Minibinder design against a TfoX N-terminal domain-containing protein

The target was a TfoX N-terminal domain-containing protein from the Terrabacteria group.

Target sequence: MTPASDEHFWVLAERLCAEPNVTRSTMMGLPCLRCDGQFFGCLDRRSGELVVKLAQTRVDKLVGAGHARPFAPAGRRFRQWATISVAQQDLWGDYLAEAMSFVMQAPDRSPDPRRGVSPTPTRRPQRTHR

Starting binder sequence: MSKSKINDFFDFLLEFVPDQFEGEELEEARRLIKKLRERANEKSAEDFYKAFKKFFATDNHGSFIKFLRKFLELIEDEE

Predicted structure:
Amino acid sequence: MTPASDEHFWVLAERLCAEPNVTRSTMMGLPCLRCDGQFFGCLDRRSGELVVKLAQTRVDKLVGAGHARPFAPAGRRFRQWATISVAQQDLWGDYLAEAMSFVMQAPDRSPDPRRGVSPTPTRRPQRTHR
Amino acid sequence: MSKSKINDFFDFLLEFVPDQFEGEELEEARRLIKKLRERANEKSAEDFYKAFKKFFATDNHGSFIKFLRKFLELIEDEE
């Protein structure tokens, strides 16, 4: 990892945080950005790479084309996250914008507290609402 | 752990489980995580985070749902 890639992420993050719905956060110790409370872009400081949240089909396309790698910390694949190399850092702004759009438009695919308290009964996991 | 770090950790867990589980197991994992979030204080959240890091880093045979249930029982027994 080089200081230049870390610095590049923070320049982009500062610009994105000018939006009122974008905030800085951490995801298991990785510097991360949230939009409306949803994680969308992180810096993996160990490798210097960008990690972005995208639709699973989009991640599969990027990985299959050789433009991204899977994000699989401790061997556990996160299917909606793609790793973008330092060599592609000129594209990081575009990937962060795409990820931000994805989490803003997608119905909450992460656990949604409202789903847990919805009037529609859920099956066994009771879910909840509790 | 600070309140914001506790919040970030539980949000990560809720991000983690849809990539790992489906159907009834996913719903149960979500339920247990939300209940842990409601019941944990700063100390028990720190203890849980340390235990989770060991669980996450190992190539283990233990069920994540059993792990969550066990820790929730520990917190409830201390109340």

All structures and binding outcomes here were predicted by computation, and none was measured in an experiment.

The first step put serine in place of Thr58 and glycine in place of His61, both in a binder loop. The Thr58 backbone had hydrogen bonded to target Arg76, while His61 had no consistent contact. The pair was superior by the score and became the baseline, the design on which further substitutions were made. The binder shifted on the target, but Ser58 kept the backbone bond and Gly61 still had no regular partner. These contacts did not explain the gain, and neither substitution could be credited alone.

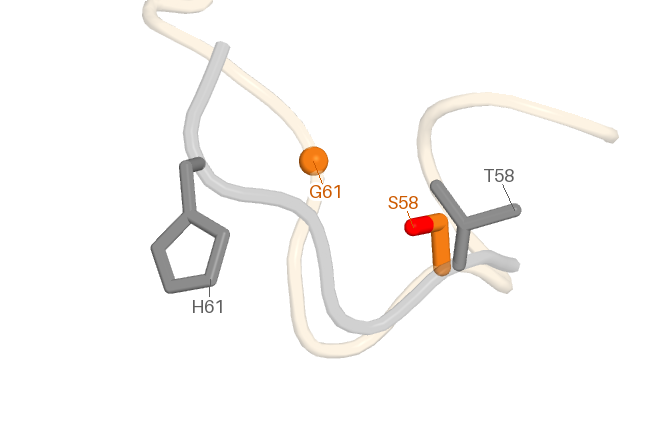
Serine in place of Thr58 and glycine in place of His61, with old side chains gray and new ones orange; target residues, blue in close-ups, were too distant to draw here. Each close-up shows one of several predicted models, with close polar atoms joined by dashes; the discussion ignores those that don't recur across predictions.

Next came leucine in place of Gln20 in the binder's first helix and methionine in place of Phe52 in its third. Gln20 had only grazed target Arg77, whereas Phe52 had rested against target Met28. This variant was far inferior by the score, and the binder could not be placed reliably on the target. Flexible methionine may have supported Met28 less well than an aromatic ring, although the leucine could also have contributed.

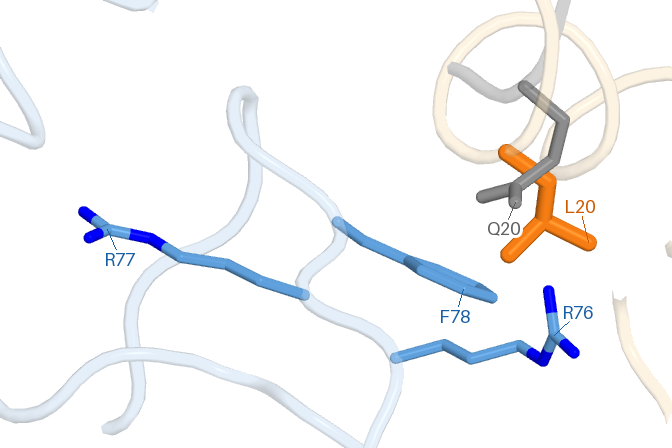
Leucine in place of Gln20, with target Arg76, Arg77 and Phe78.

The third step tried asparagine in place of Asp8 in the first helix. The aspartate had hydrogen bonded to Ser25 and Thr26 on a target strand, lain against Thr26 and formed a salt bridge with target Arg34. By the score, the result was inferior to the baseline. The binder shifted, and Asn8 hydrogen bonded to those same residues without the salt bridge. Since asparagine is similar in size but neutral, the missing charge opposite Arg34 was a likely cause.

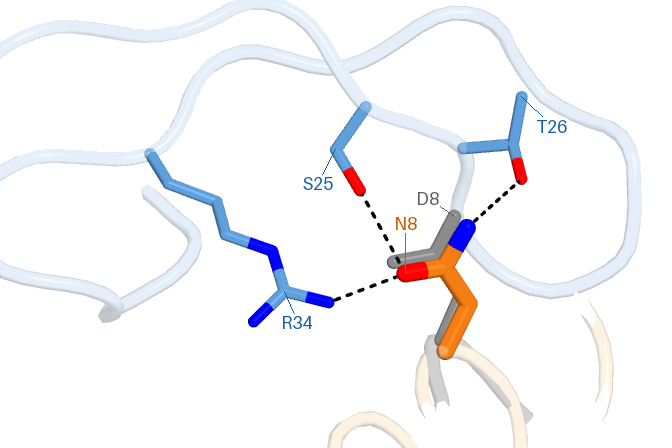
Asparagine in place of Asp8, with target Ser25, Thr26 and Arg34.

Serine in place of Asp8 was then paired with glutamine in place of Glu15, further along the same helix. Asp8 had engaged target Ser25, Thr26 and Arg34, while Glu15 had touched target Phe39, formed a salt bridge with target Lys53 and hydrogen bonded to target Trp81. The combination proved inferior by the score. Ser8 bonded only to Ser25. Gln15 lay against target Gln38, Phe39 and Lys53 and bonded to the Phe39 backbone. Elsewhere, binder Asp19 gained a bond to the target Gln80 backbone, and binder Asp11 lost touch with Phe39. The new hydrogen bonds probably did not compensate for the lost salt bridges, though each substitution's share was unknown.

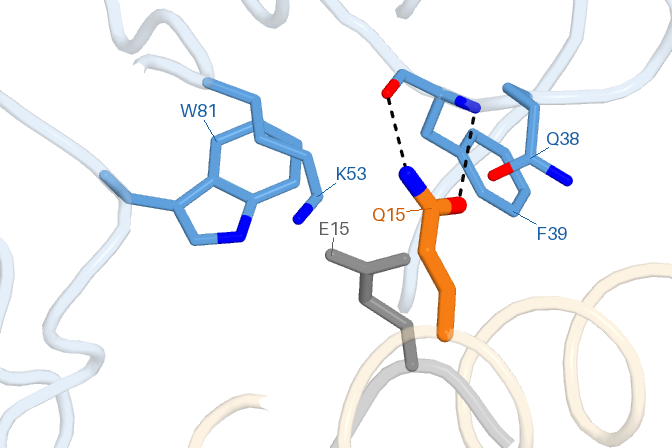
Glutamine in place of Glu15, with target Gln38, Phe39, Lys53 and Trp81.

The fifth step introduced phenylalanine in place of Asp8 and leucine in place of Phe16, both in the first helix. Asp8 had bonded to target Ser25, Thr26 and Arg34, and the Phe16 ring had leaned on target Arg76 and Phe78. The outcome was far inferior by the score, with no dependable model of the complex. A bulky nonpolar ring plausibly suited the polar site at position 8 poorly, and leucine may have covered less of the target loop than Phe16 had.

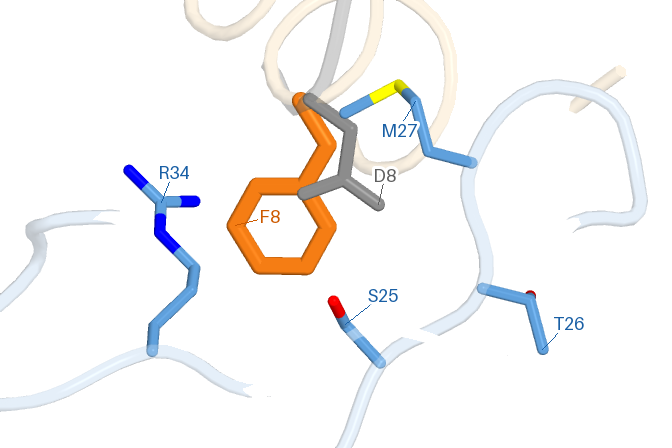
Phenylalanine in place of Asp8, with target Ser25, Thr26, Met27 and Arg34.

Another pairing placed serine in place of Asp8 and alanine in place of its neighbor Phe9. Beside the aspartate's bonds to target Ser25, Thr26 and Arg34, Phe9 had made nonpolar contact with target Met28. By the score this design was far inferior, and its position on the target was uncertain. Ser8 had still allowed a defined complex when paired with Gln15, which suggested that removing the Phe9 ring was costly, but the alanine was never tested alone.

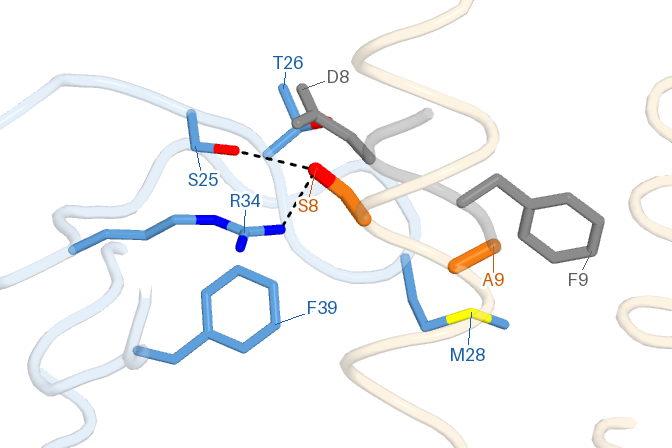
Serine in place of Asp8 and alanine in place of Phe9, with target Ser25, Thr26, Met28, Arg34 and Phe39.

The seventh step put phenylalanine in place of Asp19, near the end of the first helix. Asp19 had sat against target Phe78 and hydrogen bonded to the backbone of target Arg79. The substitution was inferior by the score, and by a wide margin. No reliable arrangement emerged. Despite the aromatic neighbor, this site seemed to need a side chain able to bond to the target loop's backbone, which phenylalanine could not do.

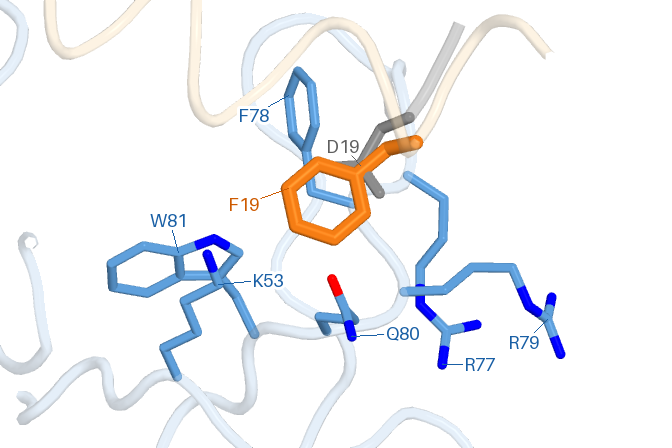
Phenylalanine in place of Asp19, with target Phe78, Arg79, Gln80 and Trp81.

Tyrosine in place of Phe56 followed, in the binder's third helix. The Phe56 ring had nestled among target loop residues Pro73, Ala74, Arg76 and Phe78, and its backbone had bonded to Arg76. This variant came out inferior by the score. Tyr56 still touched Pro73, Ala74 and Arg76 but no longer Phe78, and the backbones of both Tyr56 and binder Ser58 lost their bonds to Arg76. Accommodating the added hydroxyl may have displaced the ring within a closely fitting, largely nonpolar site.

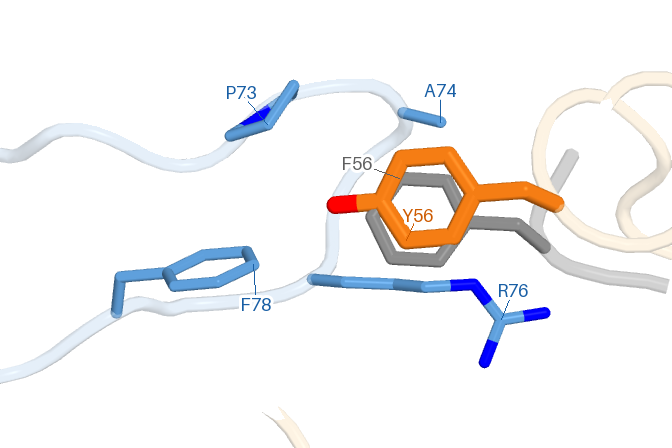
Tyrosine in place of Phe56, with target Pro73, Ala74, Arg76 and Phe78.

The ninth step combined glutamate in place of Asp19 with lysine in place of Phe56. Both original residues had touched target Phe78, with Asp19 also reaching the target Arg79 backbone and Phe56 meeting target Pro73, Ala74 and Arg76. The pair was far inferior by the score and yielded no trustworthy complex. Lysine would have removed the ring and brought positive charge near Arg76, a plausible penalty, but the effect of the longer acid could not be separated from it.

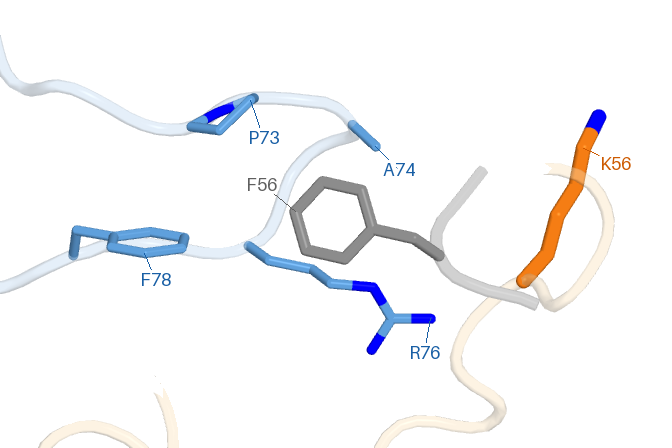
Lysine in place of Phe56, overlaid on the baseline complex, with target Pro73, Ala74, Arg76 and Phe78.

Leucine in place of Phe56 was next tried with arginine in place of Ser58. Phe56 had fitted against the target loop from Pro73 to Phe78, and the Ser58 backbone had bonded to target Arg76. Judged by the score, the design was far inferior to the baseline. Its placement was too uncertain for contacts to be assigned. Leucine may have filled the ring's site poorly, the new arginine may have repelled Arg76, or both.

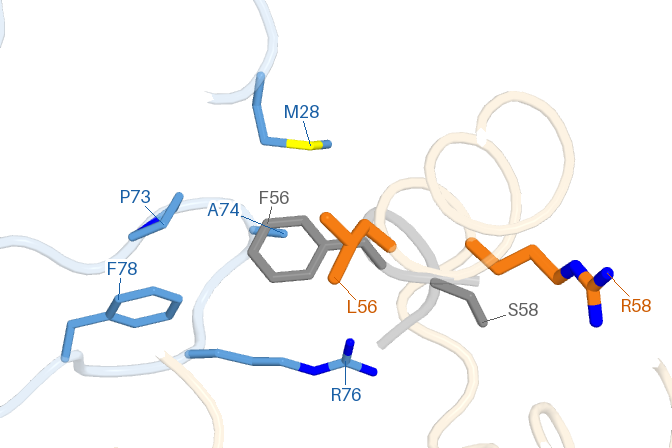
Leucine in place of Phe56 and arginine in place of Ser58, with target Met28, Pro73, Ala74, Arg76 and Phe78.

The eleventh step put asparagine in place of Phe12, in the middle of the first helix, where the ring had touched target Met27, Met28 and Phe78. This single substitution left the design far inferior by the score, without a credible bound arrangement. Phe12 had spanned the target's methionines and its Phe78 loop, so a small polar amide probably left a gap in the hydrophobic center of the interface.

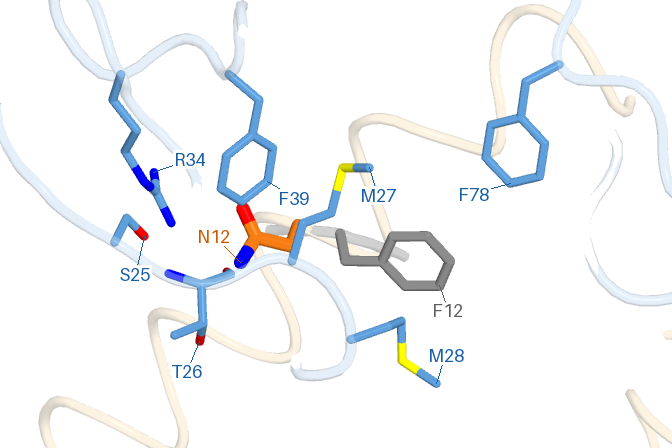
Asparagine in place of Phe12, overlaid on the baseline complex, with target residues including Met27, Met28 and Phe78.

Glutamine in place of Phe55 altered a third-helix residue whose only target contact had been a backbone hydrogen bond to Arg76. The variant was inferior by the score. The binder moved, and Gln55 made no lasting contact. Binder Asp8 no longer pressed against target Thr26, binder Asp11 left target Phe39, and binder Phe56 lost its backbone bond to Arg76, although binder Asp19 gained a bond to the target Gln80 backbone. Such scattered changes suggested that the Phe55 ring acted indirectly, perhaps by holding the binder's helices in position.

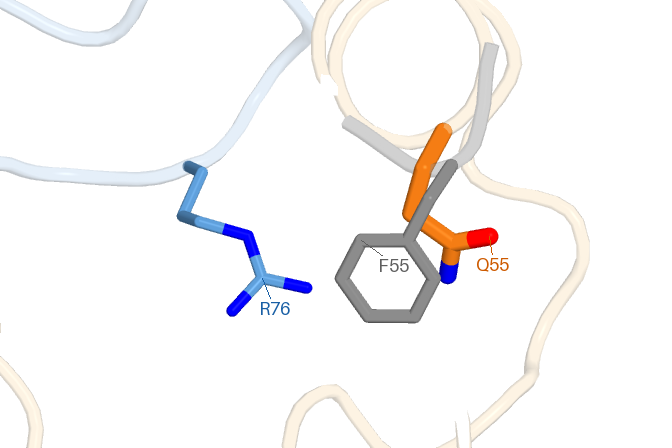
Glutamine in place of Phe55, with target Arg76.

The thirteenth step introduced methionine in place of Asp11 in the first helix. Asp11 had lain against target Arg34 and Phe39 and formed a salt bridge with the arginine. By the score, methionine was far inferior, and the complex could not be modelled with confidence. Loss of the charge pair was the likely reason, implying that binder Asp8 alone was not a sufficient partner for Arg34.

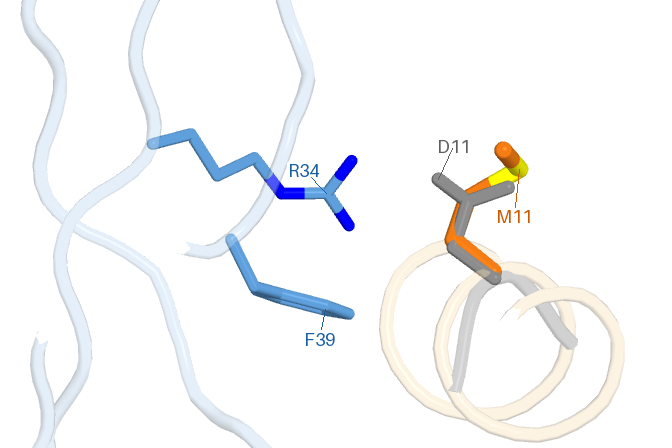
Methionine in place of Asp11, overlaid on the baseline complex, with target Arg34 and Phe39.

Leucine in place of Asp11 was then combined with glutamine in place of Phe56. The aspartate had met target Arg34 and Phe39, and the ring had met target Pro73, Ala74, Arg76 and Phe78. The result was far inferior by the score and had no well-defined position on the target. A charged contact had become nonpolar and a nonpolar one polar, and either mismatch might have been enough.

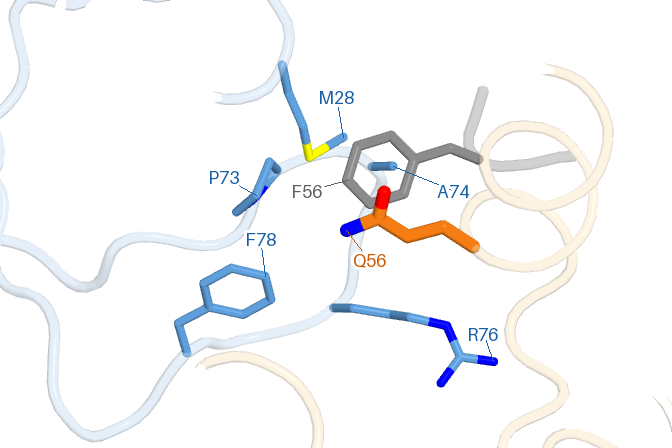
Glutamine in place of Phe56, with target Met28, Pro73, Ala74, Arg76 and Phe78.

The fifteenth step put glutamine in place of Asp19, which had touched target Phe78 and bonded to the target Arg79 backbone. This design was far superior by the score and became the new baseline. Gln19 lay against target Phe78, Gln80 and Trp81. It hydrogen bonded to the backbones of Arg79 and Gln80 and to the Gln80 side chain, and its own backbone bonded to Arg79. Binder Glu22 also gained a salt bridge with Arg79, while binder Asp8 lost its packing against target Thor26 but remained hydrogen bonded to it. Glutamine is longer than aspartate and can donate as well as accept hydrogen bonds, which probably let it match this loop more fully.

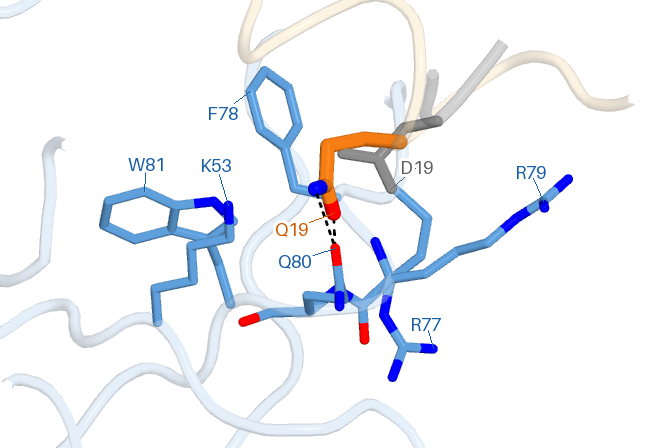
Glutamine in place of Asp19, with target Phe78, Arg79, Gln80 and Trp81.

Methionine in place of Gln19 came next, at the residue that had contacted the target from Phe78 through Trp81. Against the new baseline, it was far inferior by the score. Met19 still touched Phe78 and Trp81 but made no hydrogen bonds to the target. Binder Gln20 lost a bond to the target Arg77 backbone, and binder Glu22 lost its salt bridge with target Arg79. Because methionine has a similar reach, the comparison pointed to glutamine's amide, and not just its length, as the useful feature.

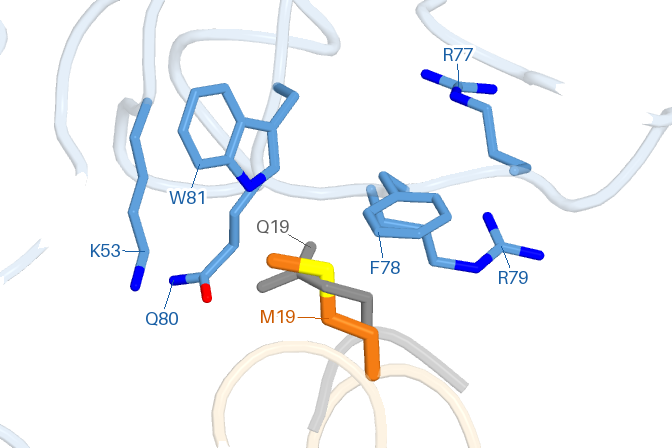
Methionine in place of Gln19, with target Arg77, Phe78, Arg79, Gln80 and Trp81.

The seventeenth step paired glutamate in place of Asp8 with serine in place of Phe56. Asp8 had bonded to target Ser25, Thor26 and Arg34, and Phe56 had rested among target Pro73, Ala74, Arg76 and Phe78. By the score, the pair was far inferior. The binder shifted, with Glu8 bonding only to Thr26 and Ser56 just brushing Arg76. Binder Gln19 stopped packing against target Gln80, binder Phe52 left target Met28, and binder Phe55 lost its backbone bond to Arg76. Serine was probably too small for the ring's site, and glutamate may have been too long to position its charge, but their effects were not isolated.

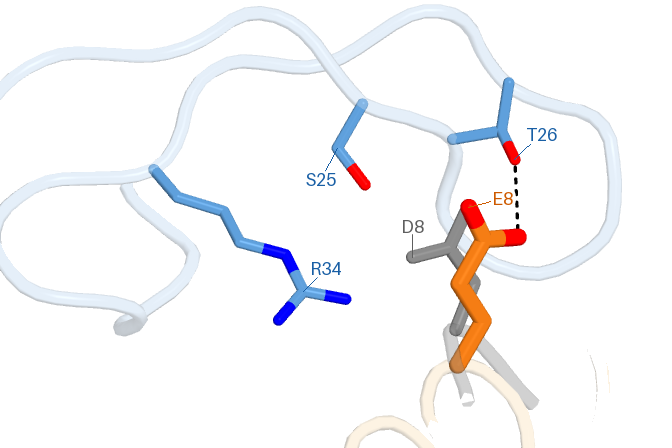
Glutamate in place of Asp8, with target Ser25, Thr26 and Arg34.

The best design overall carried serine in place of Thr58, glycine in place of His61 and glutamine in place of Asp19. It was far superior to the starting binder by the score, and its interface was predicted with confidence.

Final binder sequence: MSKSKINDFFDFLLEFVPQQFEGEELEEARRLIKKLRERANEKSAEDFYKAFKKFFASDNGGSFIKFLRKFLELIEDEE

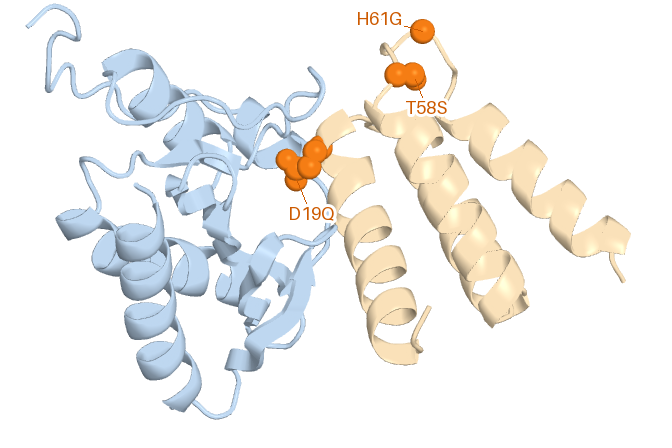
The whole final complex, with the target pale blue, the binder pale orange and the side chains that differed from the start shown as orange spheres.

The predictions favored an aromatic center with polar contacts around it. Binder Phe12 covered target Met27, Met28 and Phe78, and binder Phe56 fitted the target loop at Pro73, Ala74, Arg76 and Phe78, where even tyrosine was disfavored. Binder Phe9 and Phe52 against target Met28, and binder Phe16 against target Arg76 and Phe78, also appeared worth keeping, though they were changed only in paired substitutions. Phenylalanine was preferred to glutamine at binder position 55, although only its backbone met the target.

Along the first helix, the predictions favored aspartates at positions 8 and 11 facing target Arg34 and, on less direct evidence, glutamate at 15 facing target Lys53 and Trp81. The largest gain in predicted binding came from glutamine at 19, hydrogen bonded to target Arg79 and Gln80. The changes to avoid, according to these predictions, were neutralizing the acids that faced Arg34, exchanging the central rings for smaller or polar side chains, and putting a nonpolar side chain at position 19.